# Substitutions in a minibinder against a bacterial four helix bundle protein

A lone phenylalanine is the only aromatic residue at this site on a bacterial four helix bundle protein, a helical surface otherwise made of aliphatic, polar and charged side chains. The starting design was a 70-residue minibinder with three helices. All structures, and every verdict on whether binding rose, fell or held, came from computation rather than measurement.

Target sequence: MKYKIEEETNCLVEEATDDLRERTTQFALRIIKLYGSLPKSTEAQVIGKQILRSGTSVGANYRENRRARSNSEFIAKLGICLQELDETSYWLELLVEAEIVPSKKLENLQDETNQLLAIFTTISKKAKGLKK

Starting binder: MRRSYEEVLERMADLIEEAFAEFRARGGRSDRDWRRLYRELRARFRRRFGDRYLRFFDYLFNFYLFFRRR

A model of the two together, with the target as the first chain:
Amino acid sequence: MKYKIEEETNCLVEEATDDLRERTTQFALRIIKLYGSLPKSTEAQVIGKQILRSGTSVGANYRENRRARSNSEFIAKLGICLQELDETSYWLELLVEAEIVPSKKLENLQDETNQLLAIFTTISKKAKGLKK
Amino acid sequence: MRRSYEEVLERMADLIEEAFAEFRARGGRSDRDWRRLYRELRARFRRRFGDRYLRFFDYLFNFYLFFRRR
Repeated sequence: MKYKIEEETNCLVEEATDDLRERTTQFALRIIKLYGSLPKSTEAQVIGKQILRSGTSVGANYRENRRARSNSEFIAKLGICLQELDETSYWLELLVEAEIVPSKKLENLQDETNQLLAIFTTISKKAKGLKK
Repeated sequence: MRRSYEEVLERMADLIEEAFAEFRARGGRSDRDWRRLYRELRARFRRRFGDRYLRFFDYLFNFYLFFRRR
């Protein structure tokens, strides 16, 4: 990965990078809002704190991915983003299955989680192929 | 729903790889050349995959641009 490209203004690279950075930030904000809306019951709060950590960590790790100095580091950091997204998806599923939050209320956030998973999964697969 | 996105994105990524190889074979190098490729390819992807996937195209194109210019 070229450090210089991330620092220099390049309309195509900068626009796409900024959008995904913003998108993962907005995802984190939606997670924070969800947590604030959860019941105060023990099970809701325990699950909610897990989601709060995993969901907000996606954007944090994405930012480190953009500063990776090698293809191996890029792939490793992207893998962490995927782990956090998978975990978030699982906790969201539990909130619905345990009937803590109605399915309809979470469907858009679950879809966004799935879209981000697909984006990072595809990029990870292709980055691994380029390493070979 | 996740599998549906992944299947489409993998096909899009493959097509982008093919387009980059063709572009490089024809001597494409400058930022202006890359911007032209971006606009032309995006229009083709819009017709093939629809507006729903245009943002996904942008992420994938950016990934390949970032890695291929190394």

Each variant carried substitutions in the best binder so far, called the parent.

## 1. Y5F and F56L

Binder Y5, in helix 1, hydrogen-bonded to target D111 and Q115, while F56, in helix 3, rested against target Q115 and I119. Predicted binding was sharply reduced. F5 lay against target Q115, A118 and I119 without hydrogen bonds, and L56 reached only I119. Both the missing hydroxyl and the thinner packing may have contributed.

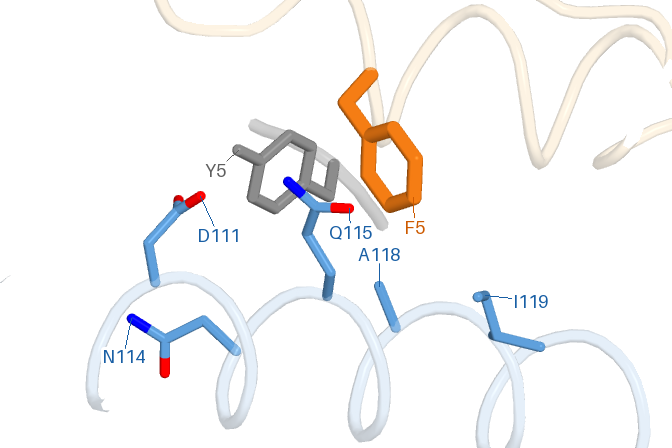
Y5F near target D111, Q115 and I119, with the old side chain gray, the new one orange and target residues blue. The close-ups each come from a single predicted structure, whose polar contacts are dashed; the discussion ignores those that don't recur across predictions.

## 2. R35M and Y59R

Binder R35, in helix 2, grazed target C11 and L12; Y59, in helix 3, hydrogen-bonded to target D19 and covered L20 and I119. The variant ranked far worse and could not be placed reliably on the target. Arginine may have suited that partly nonpolar surface poorly, although its effect was not isolated.

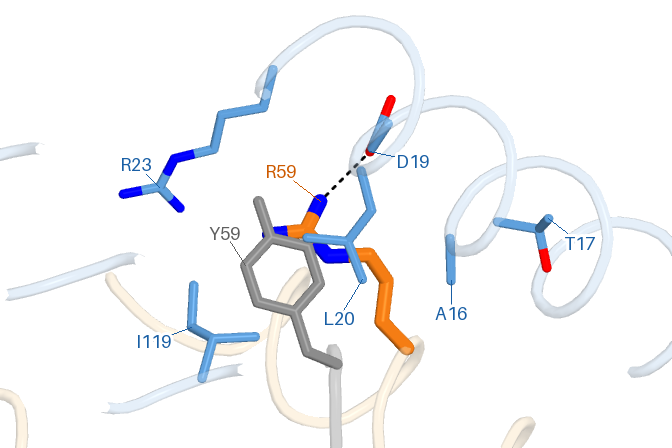
Y59R with target D19, L20, R23 and I119.

## 3. F56V and L65I

In helix 3, F56 contacted target Q115 and I119, and L65 met target L12. This pair was predicted to impair binding. V56 scarcely reached I119, I65 moved to target V13, and the binder shifted, losing its Y5 hydrogen bonds. The large ring at position 56 may have helped seat helix 1.

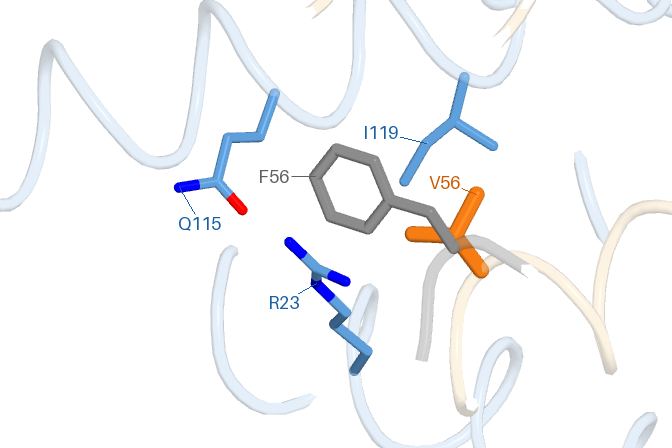
F56V with target R23, Q115 and I119.

## 4. Y5A and R55Y

Binder Y5 hydrogen-bonded to target D111 and Q115, and R55, in helix 3, formed a salt bridge with target D19. The result was a much poorer predicted binder. No dependable arrangement emerged, perhaps because two polar attachments were removed together.

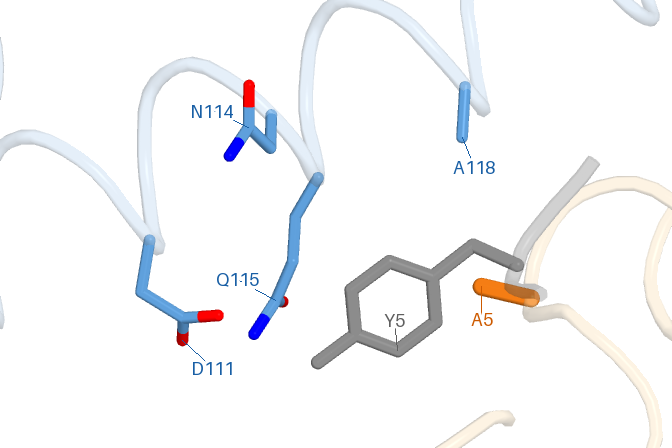
Y5A with target D111, N114 and Q115.

## 5. Y38T and Y64A

Y38, in helix 2, leaned on target L12, and Y64, in helix 3, on target K126. Predicted binding was essentially unchanged, and the parent was retained. Neither replacement kept a lasting contact, suggesting that these tyrosines contributed little or that new packing, such as binder F66 against target F74, compensated.

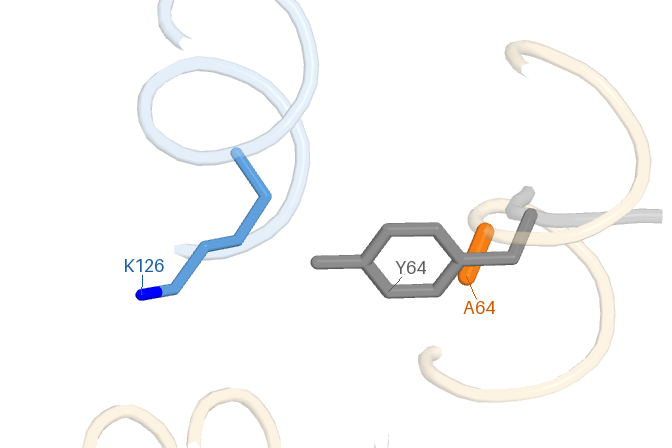
Y64A beside target K126.

## 6. L9Y and L65V

L9, in helix 1, sat against target A118, I119 and T122, while L65 touched target L12. The substitutions were predicted to impair binding severely. Y9 kept the same neighbors, but V65 lost contact and binder Y5 lost its hydrogen bond to target Q115. Tyrosine may have been too bulky for the space between the helices.

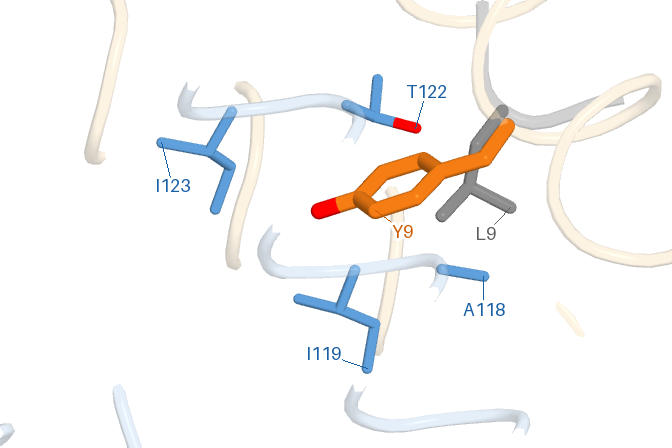
L9Y with target A118, I119 and T122.

## 7. Y5N and F63W

Binder Y5 engaged target D111, N114 and Q115; F63, in helix 3, nestled among target F74, I123, K126, A127 and L130. Predicted binding was greatly reduced, and the binder's position became uncertain. Asparagine may have been too short to replace tyrosine, or tryptophan too large for the pocket.

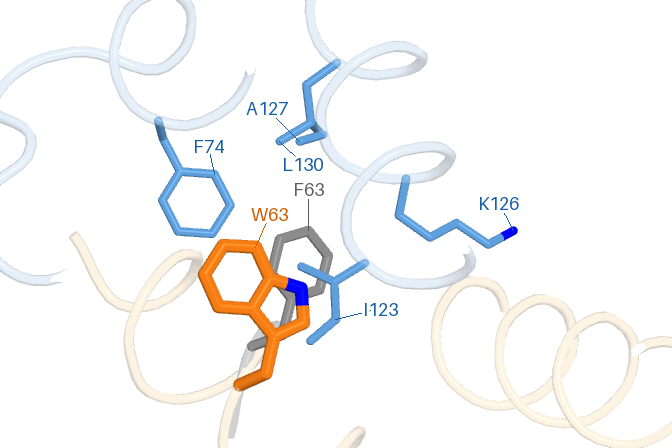
F63W with target F74, I123, A127 and L130.

## 8. Y5R and N62D

Binder Y5 made hydrogen bonds to target D111 and Q115, and N62, in helix 3, lay against target V13 and A16. This variant ranked far worse. R5 formed a salt bridge with target D111, and D62 another with target R66. These apparently could not repay the loss of tyrosine or the cost of placing charge near nonpolar residues.

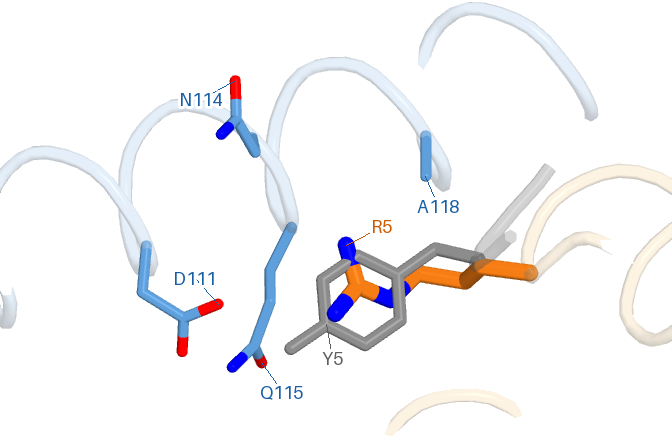
Y5R with target D111, Q115 and A118.

## 9. F56K and F67Y

Binder F56 covered target Q115 and I119, while F67, at the end of helix 3, contacted target N71, F74 and L130. A far poorer predicted binder resulted, with no trustworthy placement. Burying a charged lysine against I119 was one plausible cause.

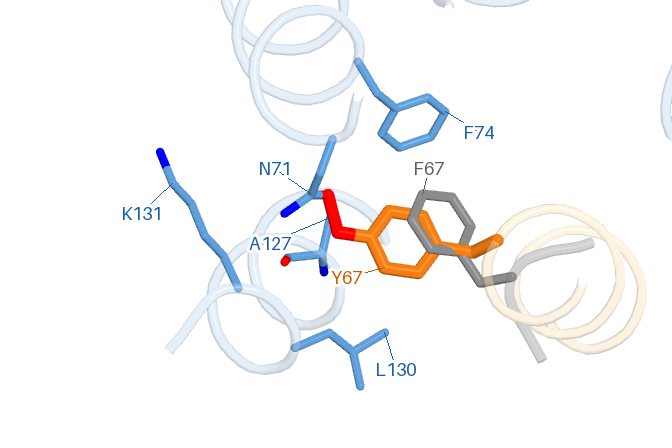
F67Y with target N71, F74 and L130.

## 10. F56V and F66L

Binder F56 touched target Q115 and I119, whereas F66, further along helix 3, had no consistent partner. Predicted binding was reduced. V56 retained I119 and L66 reached target V13, but binder Y5 lost its hydrogen bonds as in variant 3, again suggesting that it relied on F56 for support.

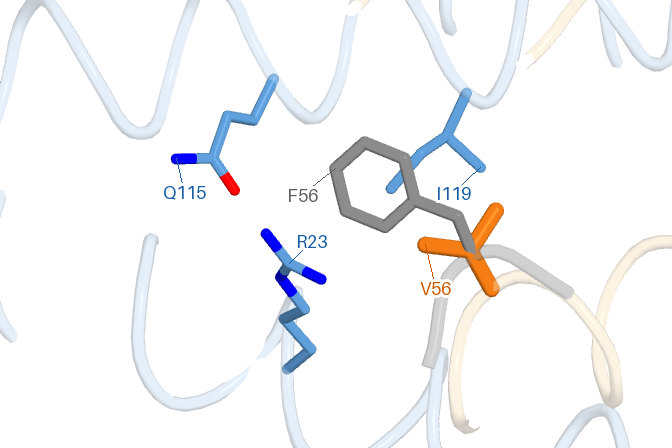
F56V beside target R23, Q115 and I119.

## 11. D31S and N62A

D31, in helix 2, made no lasting contact, and N62 rested on target V13 and A16. The pair was predicted to improve binding, and this variant became the parent. S31 settled against target I5 and E8, while A62 only brushed target L12, V13 and A16. Serine may have relieved repulsion from E8, and alanine may have avoided burying a polar amide; their contributions could not be separated.

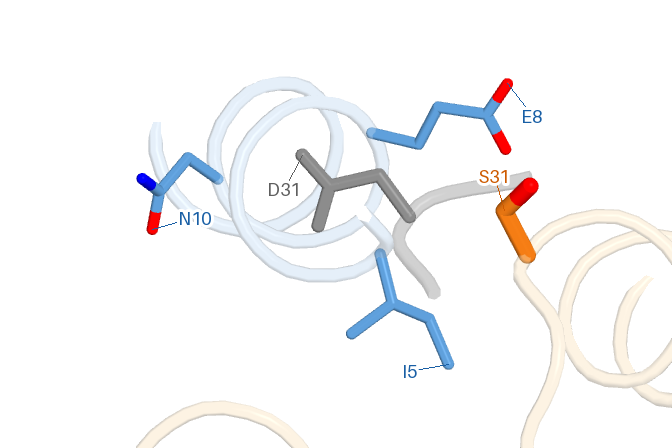
D31S with target I5, E8 and N10.

## 12. D14E and R69Y

D14, in helix 1, formed a salt bridge with target K126. R69, in the binder's tail, hydrogen-bonded to target T9, N10 and the backbone of E6. The variant ranked about level with the parent and was not kept. E14 lost the bridge and Y69 merely skimmed T9, so these probably exposed polar interactions seemed to add little.

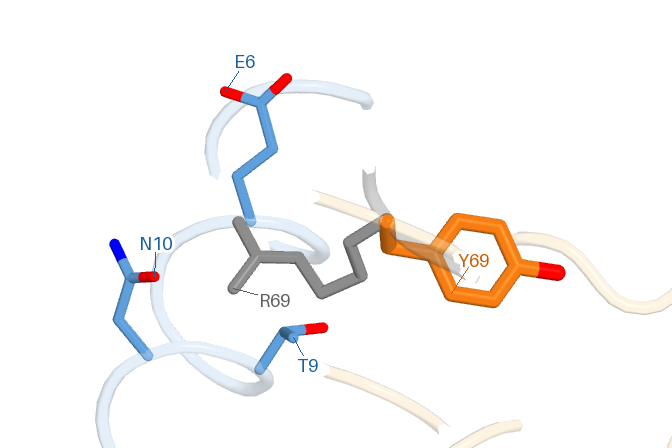
R69Y with target E6, T9 and N10.

## 13. F56V and F67T

Binder F56 lay on target Q115 and I119, and F67 on target N71, F74, A127 and L130. This was a poorer predicted binder. V56 held only I119, and T67 hardly reached N71. Binder Y5 lost its hydrogen bond to target D111, as in the earlier F56V variants, though lost packing at position 67 may also have mattered.

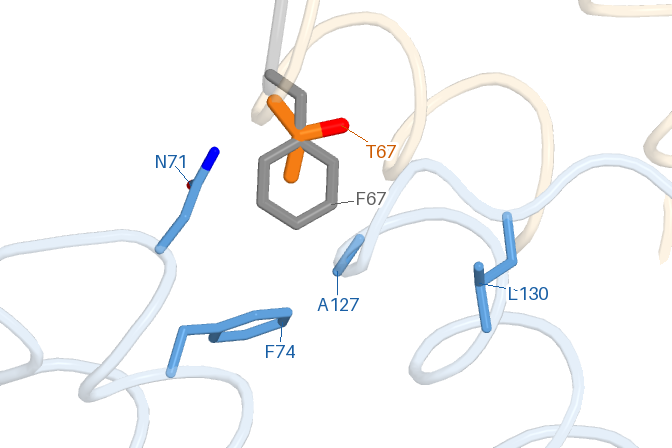
F67T with target N71, F74, A127 and L130.

## 14. L9I and A13S

In helix 1, L9 contacted target A118, I119 and T122, and A13 touched target K126. The variant ranked worse. S13 still met K126, but I9 no longer reached I119, and binder L60 parted from T122. Isoleucine branches closer to the backbone than leucine and may have fitted less well, although serine could also have weakened the helix.

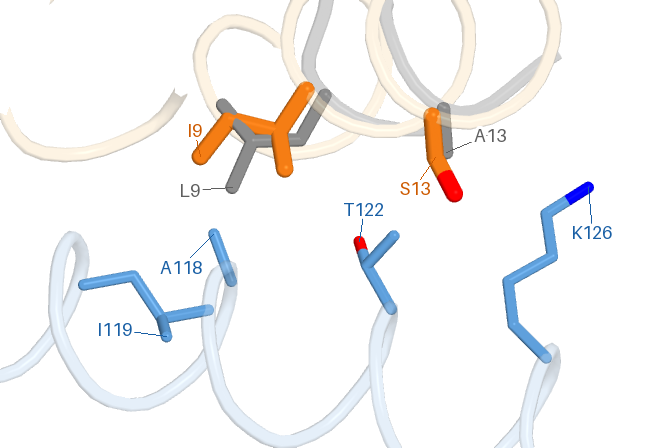
L9I and A13S with target A118, I119, T122 and K126.

## 15. F67Y and R69N

Binder F67 rested against target N71, F74, A127 and L130, while R69 hydrogen-bonded to target E6, T9 and N10. Predicted binding was about the same, so the parent stayed. Y67 kept most of the packing and hydrogen-bonded to N71; N69 only grazed T9. Tolerance of Y67 here pointed to F56K as the likelier problem in variant 9.

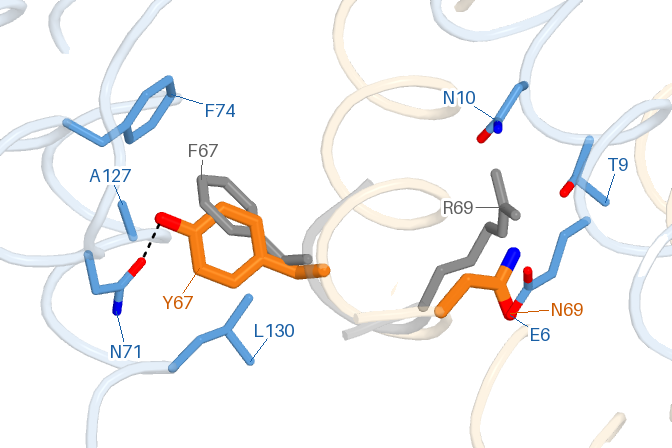
F67Y and R69N with target T9, N71, F74 and L130.

## 16. F66S and F67R

In the parent, F66 touched target V13, and F67 covered target N71, F74, A127 and L130. Predicted binding was improved, and both substitutions were carried forward. S66 still met V13, while R67 hydrogen-bonded to N71 and lay along F74 and L130. Binder F63 also regained target K126 and A127. Arginine's long nonpolar stem and polar tip plausibly suited this mixed surface, but neither substitution was tested alone.

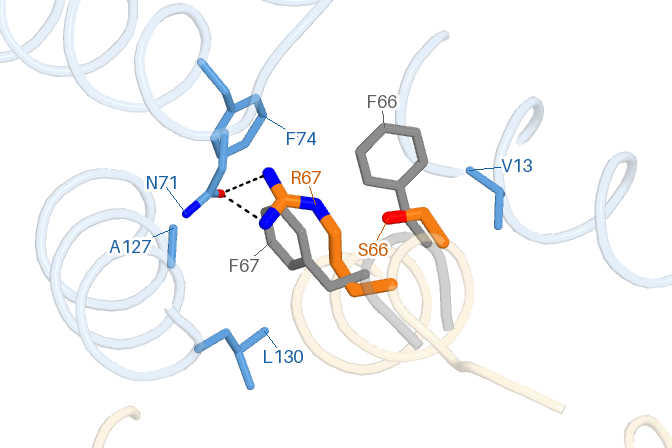
F67R and F66S with target V13, N71, F74 and L130.

## 17. Y59I and R67L

Binder Y59 now hydrogen-bonded to target D19 and R23 and contacted A16, L20 and I119; R67 engaged target N71, F74 and L130. The variant ranked far worse. I59 kept only L20 and I119, and L67 made just glancing contacts. Neither side chain could form hydrogen bonds, and that loss, with the reduced packing, probably explained the decline.

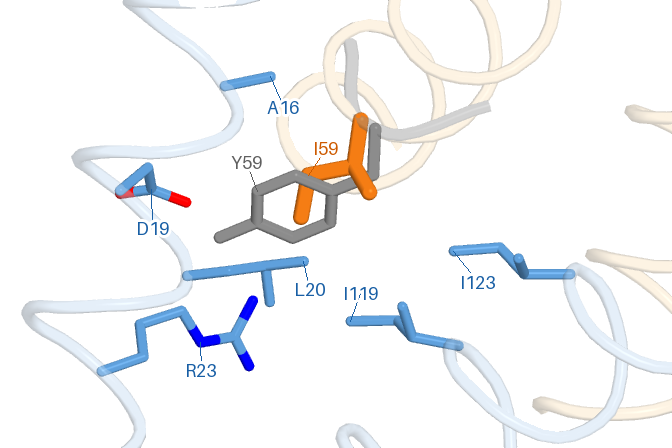
Y59I with target D19, L20, R23 and I119.

## 18. R2Y and R52P

Neither R2, in helix 1, nor R52, early in helix 3, consistently touched the target. Predicted binding was effectively unchanged, and the parent was kept. Both replacements also stayed off the interface. Proline was perhaps tolerated because it disrupts the first turn of a helix less than the middle.

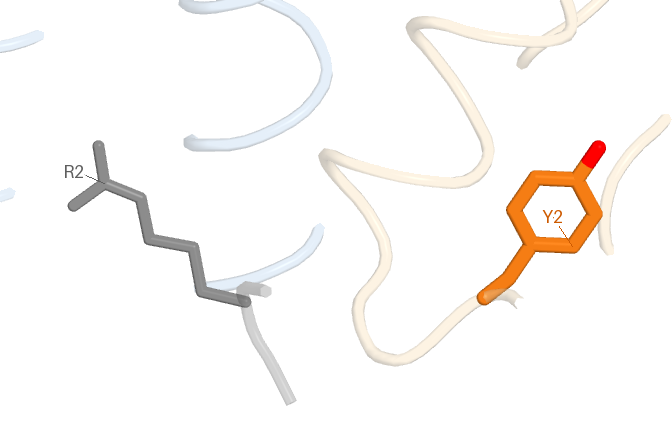
R2Y, with the old binder laid onto the new pose and no target residue close enough to draw.

## 19. D14G and R29Q

Binder D14 paired with target K126, and R29, in a loop, brushed target I5. The variant ranked about the same and was not adopted. Neither new residue held a target contact, supporting the inference from variant 12 that the D14 salt bridge was dispensable.

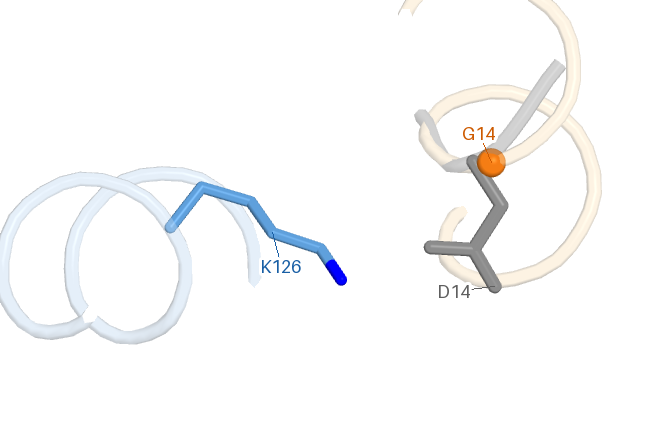
D14G beside target K126.

## The final design and what the target favored

Variant 16 was the best design, carrying D31S, N62A, F66S and F67R. It ranked far better than the start, and its interface was predicted with confidence.

Final binder: MRRSYEEVLERMADLIEEAFAEFRARGGRSSRDWRRLYRELRARFRRRFGDRYLRFFDYLFAFYLSRRRR

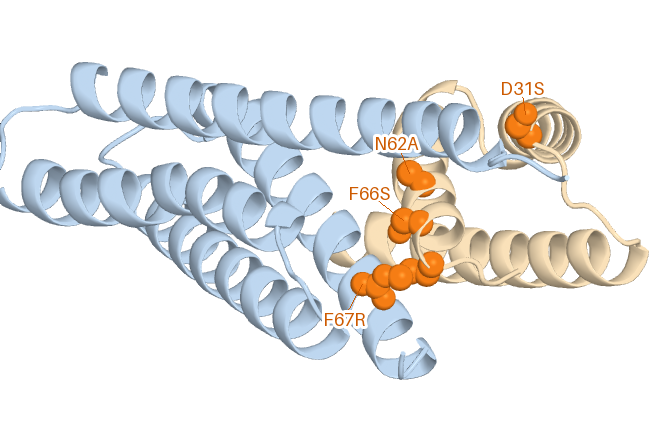
The final complex, with the target pale blue, the binder pale orange and side chains that differ from the start as orange spheres.

The predictions favored keeping the original interface core, although paired substitutions made each assignment an inference. Tyrosines at binder positions 5 and 59 combined packing with hydrogen bonds, the first to target D111 and Q115 and the second to target D19 and R23. Leucine at position 9 and phenylalanine at 56 covered target I119, while phenylalanine at 63 filled the pocket beside target F74.

Around that core, the predictions favored small, uncharged residues at binder position 31, facing target E8, and at 62 and 66, near target V13. Position 67 was best served by a side chain able to cover target F74 and L130 while hydrogen-bonding to N71, as arginine did; tyrosine was tolerated. Binder positions 2, 14, 29, 38, 52, 64 and 69 accepted the replacements tried.

The changes to avoid, judging by the poorer predicted binders, were replacing either core tyrosine, shrinking or charging position 56, reshaping position 9, and possibly enlarging position 63 or placing an acid at 62.